The surface that this binder covers on BolA-like protein 2, a protein of placental mammals, is made of a helical face and the exposed edge of a neighbouring beta strand. The binder is an 80-residue minibinder. Every structure and outcome here is computed, and nothing has been measured.

Target sequence: MELSSDYLREKLQRGLEAEHVEVEDTTLNRCATSFRVLVVSAKFEGKPLLQRHRLVNECLAEELPHIHAFEQKTLTPEQWTRERRK

Starting binder: DPNYPFLMRVPFRGGLFADIYADRRLNILNAHFYRRLPDGRIVPMIQGFSIPVDADNVTRRELEFIIRLARRFAERILAQ

The predicted pose of the binder on its target:
Amino acid sequence: MELSSDYLREKLQRGLEAEHVEVEDTTLNRCATSFRVLVVSAKFEGKPLLQRHRLVNECLAEELPHIHAFEQKTLTPEQWTRERRK
Amino acid sequence: DPNYPFLMRVPFRGGLFADIYADRRLNILNAHFYRRLPDGRIVPMIQGFSIPVDADNVTRRELEFIIRLARRFAERILAQ
Repeated sequence: MELSSDYLREKLQRGLEAEHVEVEDTTLNRCATSFRVLVVSAKFEGKPLLQRHRLVNECLAEELPHIHAFEQKTLTPEQWTRERRK
Repeated sequence: DPNYPFLMRVPFRGGLFADIYADRRLNILNAHFYRRLPDGRIVPMIQGFSIPVDADNVTRRELEFIIRLARRFAERILAQ
């Protein structure tokens, strides 16, 4: 399975109707494919942390078995706006 | 939820901790990260981590790996 940052970004954007997605390849020493993502979606509104993470994981259900280490950060649009205000 | 059992809570310095679950539908371990404030409140850190596993036969090595990921995150937060 070929996993790229662009592939993951596009799948998260569509699957979660995300207004913003960032994907970073965090593979260390060119071993074992790893990624870090930031996802901004209204689908996270009103949901506790655990449920937000499960929404992302379900969106990437086919990919996660092939990702050695996956890190995610899940923000509502309001949270994203606040993080950008400085 | 019988398909999302809680496995353990792993404490770190500074009130940080990770709750680790097994996801039997997706065959991953998940870590959900939190911080206990001095006044006793627990706030989510909104970051999460997962690694692939056989959720019916989680090994010690796999648990140690996701704990190591959570510890690295905790150390980054504490170094700021």

At the start, the binder's fifth strand pairs with the target's edge, its G48 and S50 making backbone hydrogen bonds with target Q72 and F70. The binder's sheet lies against target L49, L50, H53 and N57, and its helix reaches target H68, A69 and E71. Each mutant is built on the best design so far, initially this one.

The first mutant carries I51->N, F65->V and R76->K, and its predicted binding is weaker than that of the starting design. On the binder's helix, lysine loses arginine's salt bridge with target E71 yet stays near the like charge of target R36, while valine hardly reaches target H68. Binder position 51 has little contact either way. Any of the three swaps could contribute.

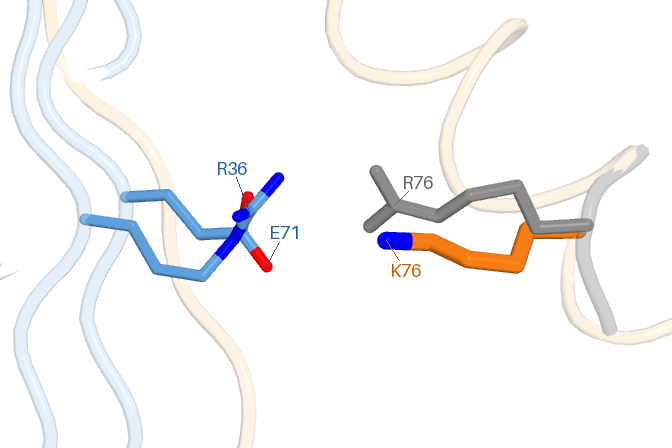
R76->K beside target R36 and E71, with the old side chain in gray, the new one in orange and target residues in blue. Throughout, dashed lines are the polar contacts of just the one model drawn; the description keeps to bonds found in a majority of the models.

With Y34->W and I51->N, affinity is estimated to be far lower than that of the starting design. Binder Y34, in the third strand, rests on target L49, whereas the larger tryptophan finds no stable contact. That loss may matter, but so may placing polar asparagine at position 51, a swap shared with the previous mutant.

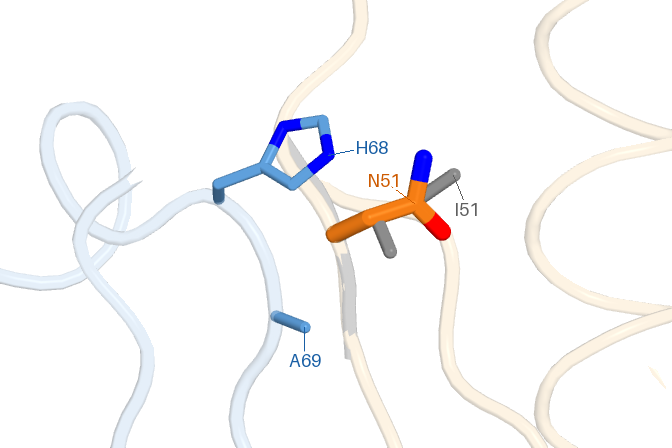
I51->N near target H68 and A69.

For F49->V with F65->K, predicted affinity is similar to that of the best design so far. Valine in the fifth strand only brushes target E71, where phenylalanine packed. Lysine keeps the contact with target H68 and adds hydrogen bonds to its side chain and backbone. Gains and losses may cancel, and neither swap is kept.

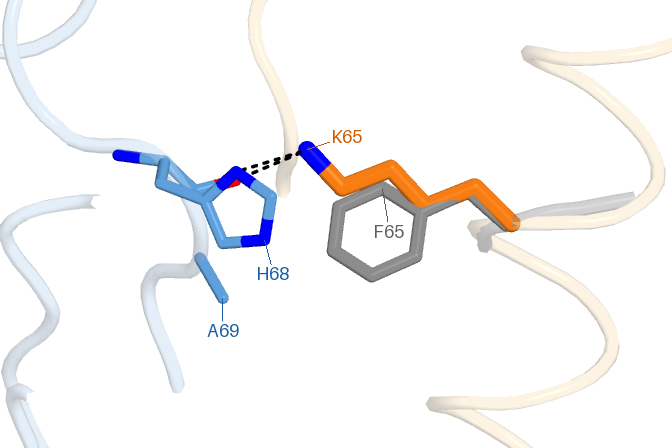
F65->K beside target H68 and A69.

Modelled binding by the L26->A mutant trails far behind that of the starting design. This loop leucine lies across N57, E58 and A61 on the target's helical face, while alanine merely grazes target A61 and P65. As the swap comes alone, the lost packing is the likely cause.

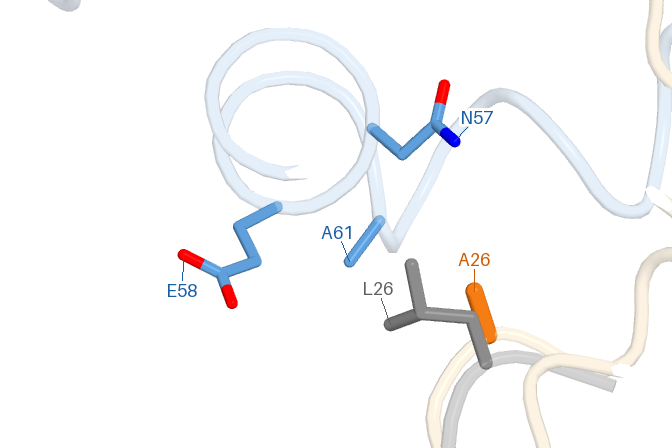
L26->A opposite target N57, E58 and A61.

As a result of I46->E, Q47->V and P52->M, predicted affinity falls sharply. Glutamate trades a backbone hydrogen bond to target H53 for bonds to target T74 and Q79, valine stays on target K73, and methionine adds a backbone bond with target H68. Binder I28 loses its packing on target N57. With so much gained, the contacts do not readily explain the drop.

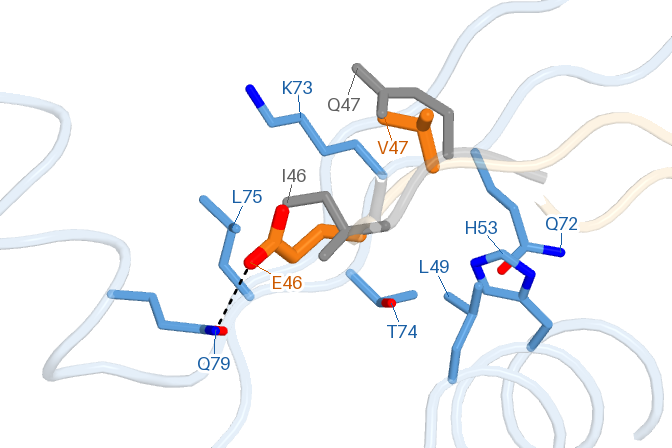
I46->E and Q47->V among target H53, K73, T74, L75 and Q79.

The next mutant carries I46->N alone, and its predicted binding is stronger than that of the starting design. This loop residue gives up target H53 and K73, stays against target L75, and now bonds backbone to backbone with target T74. That plausibly extends the pairing along the target's strand. The swap is carried forward.

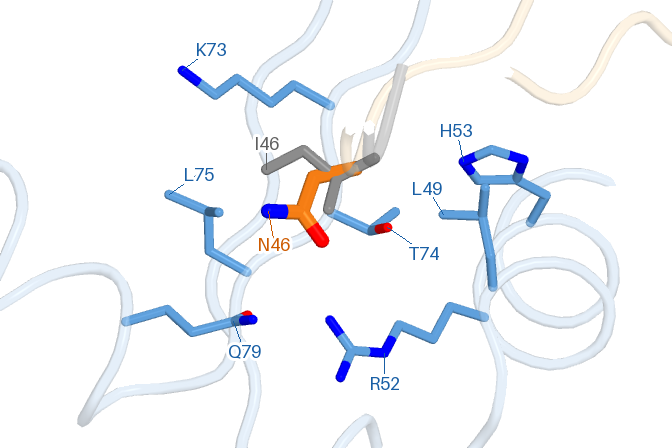
I46->N with target H53, K73, T74 and L75.

The affinity of the Y4->W, H32->Y mutant is estimated to be lower than that of the best design so far. Tryptophan covers target L50 and R54 as its predecessor did, but the salt bridge from binder D1 to target R54 disappears. In the third strand, tyrosine lacks histidine's hydrogen bond to target H53. Larger rings may be poor compensation for these polar contacts.

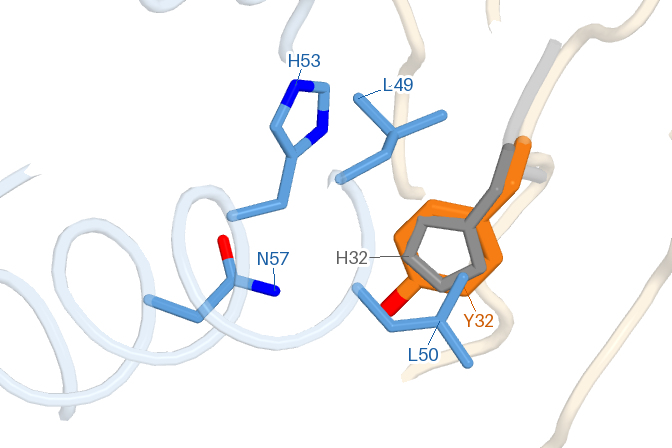
H32->Y facing target L49, L50 and H53.

For N46->G, Q47->F and G48->N together, predicted affinity is far lower than that of the best design so far. Glycine loses the backbone bond with target T74, and phenylalanine cannot make glutamine's hydrogen bond to target E71. Asparagine at 48 adds contacts with target H53 and Q72, apparently too little to offset these losses and a potentially floppier loop.

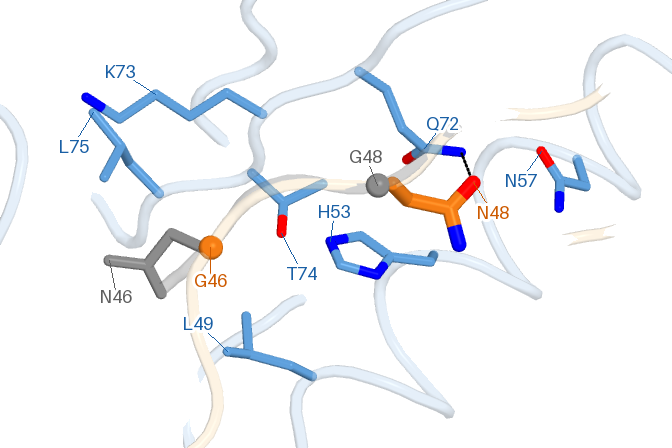
N46->G and G48->N with target H53, Q72, T74 and L75.

Computed binding by the N46->D, Q47->R, F49->V mutant resembles that of the best design so far. Aspartate preserves the bond with target T74 and the packing on target L75, which may explain the tolerance. However, aspartate sits near target E83 and arginine near target K73, both like-charge pairs, and valine loosens its hold on target E71. The swaps are set aside.

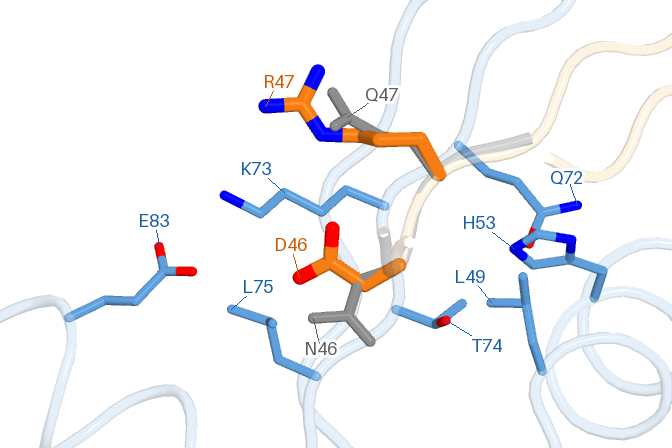
N46->D and Q47->R near target K73, T74, L75 and E83.

As a result of Y4->E and I28->L, predicted affinity increases. In the binder's N-terminal loop, glutamate exchanges tyrosine's packing on target L50 and R54 for a salt bridge with that arginine, taking over from binder D1. Leucine keeps isoleucine's contacts with target N57 and L64, and binder S50 gains a hydrogen bond to target N57. Charge pairing or a better fit could be responsible, and both swaps are carried forward.

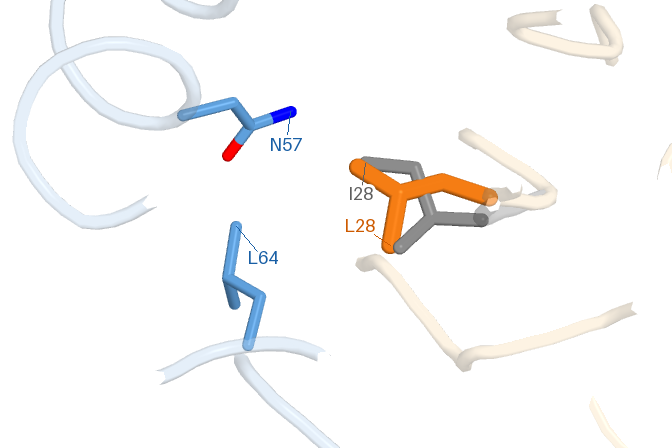
I28->L against target N57 and L64.

The next mutant combines G48->K, L69->I and F73->Q, and its modelled binding is far weaker than that of the best design so far. Lysine keeps the backbone bond with target Q72 and leans on target H53, while binder H32 loses that histidine and binder Y21 loses target L50. This suggests crowding. On the binder's helix, isoleucine also draws back from target A69, and position 73 remains marginal.

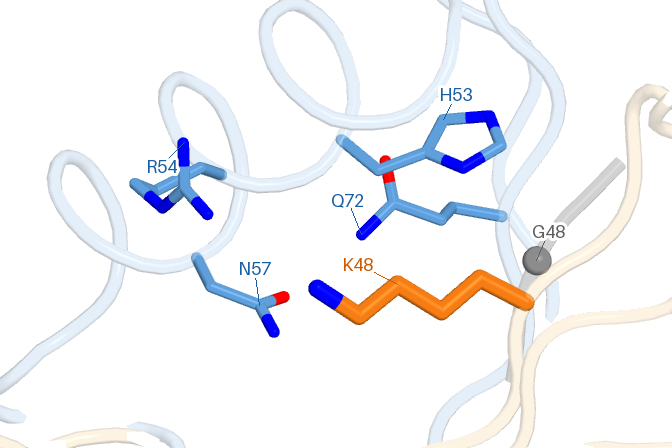
G48->K among target H53, N57 and Q72.

With L26->M and F65->V, affinity is estimated to be much lower than that of the best design so far. Methionine keeps target N57 and E58 and reaches target A61, though its flexible chain may cost more to hold still. Valine gives up most of phenylalanine's contact with target H68 and A69. The two effects cannot be separated.

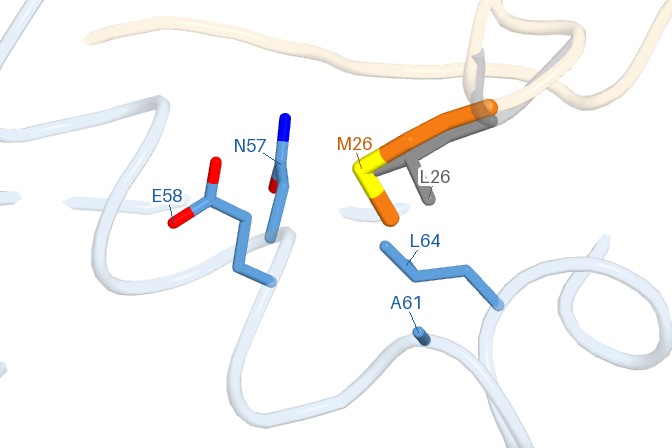
L26->M opposite target N57, E58 and A61.

For E4->Q, N46->G and I51->L, predicted affinity is far below that of the best design so far. Neutral glutamine reduces the salt bridge with target R54 to a hydrogen bond and packing. Glycine retains the bond with target T74 but loses target R52 and L75. Leucine hardly meets the target, and the binder's helix loses its packing on target A69, so several losses may add up.

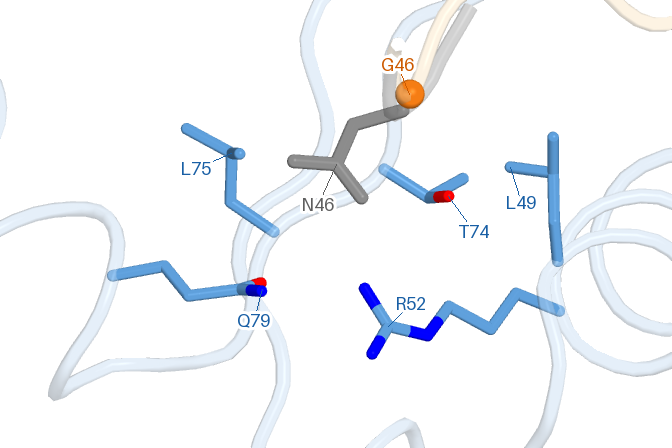
N46->G near target R52, T74 and L75.

Predicted binding by the F33->I, F49->V, F73->I mutant surpasses that of the best design so far. Binder position 33 still only skims target L49. Valine at 49 now packs against target E71, as does isoleucine at 73, where phenylalanine scarcely reached it. Since F49->V appears earlier in two mutants that bring no gain, the smaller branched side chains may fit best together. All three are carried forward.

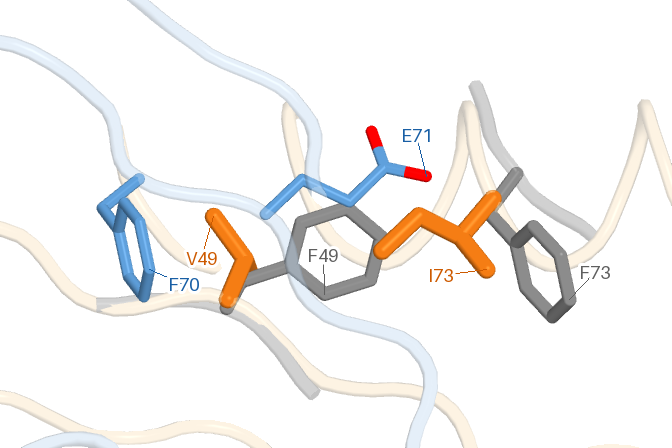
F49->V and F73->I beside target F70 and E71.

With N46->L and F65->A, predicted affinity holds level with the best design so far. Leucine loses the hydrogen bond to target R52 but preserves the contacts with target T74 and L75. Alanine lets go of target H68, while binder I51 settles on target A69, perhaps compensating. Neither swap is kept.

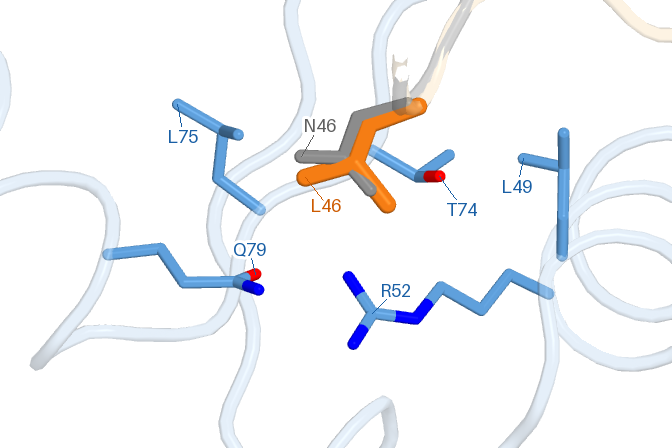
N46->L with target R52, T74 and L75.

The next mutant carries G48->Y, and its computed binding is weaker than that of the best design so far. Tyrosine keeps the strand pairing, packs against target H53 and Q72, and hydrogen-bonds to target N57. Meanwhile binder N30, Y21 and H32 lose contacts with target N57, L50 and L49, respectively. The added bulk seems to win contacts at its neighbours' expense.

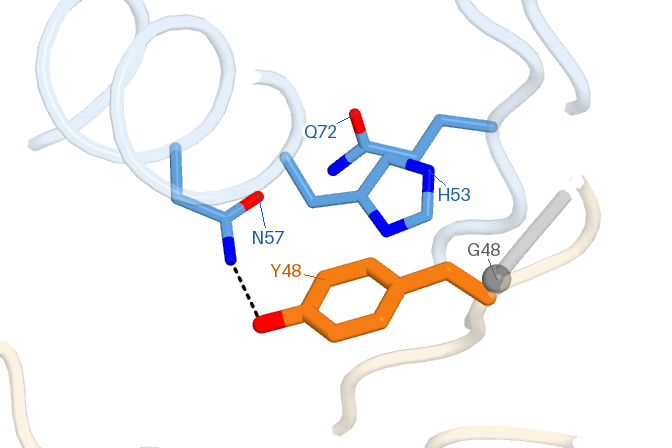
G48->Y among target H53, N57 and Q72.

The best design overall carries Y4->E, I28->L, F33->I, I46->N, F49->V and F73->I. It is predicted to bind far more strongly than the start, and its interface is modelled with confidence.

Final binder: DPNEPFLMRVPFRGGLFADIYADRRLNLLNAHIYRRLPDGRIVPMNQGVSIPVDADNVTRRELEFIIRLARRIAERILAQ

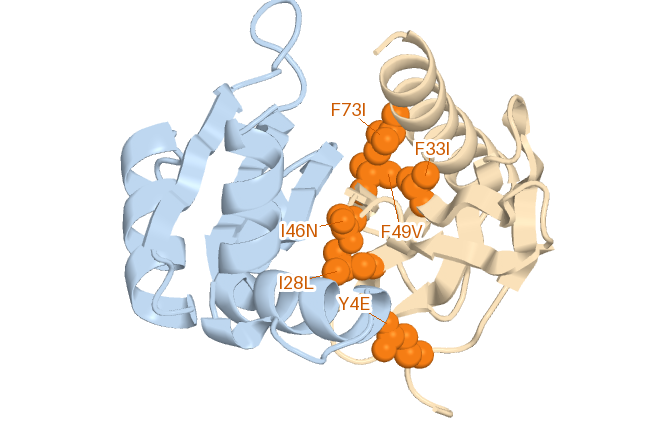
The final complex, with the target in pale blue, the binder in pale orange and side chains that differ from the start as orange spheres.

The predictions favor a binder that pairs with the target's strand through the backbones of positions 46, 48 and 50. Asparagine beats isoleucine at 46, and aspartate and leucine are tolerated there in combination with other swaps. Glycine is preferred at 48, where every mutant with a side chain fares worse. Around target E71, the favored set is branched, nonpolar binder V49 and I73, introduced together with I33, plus a salt bridge from binder R76.

On the target's helical face, the predictions favor leucine at binder positions 26 and 28, an acid at 4 facing target R54, tyrosine at 34 over target L49, and hydrogen bonds from binder N30 and H32 to target N57 and H53. They argue against alanine at 26 and bulk at 48. Less certainly, because these come only with other swaps, they also disfavor glycine at 46, asparagine at 51, valine at 65 and larger rings at 32 and 34.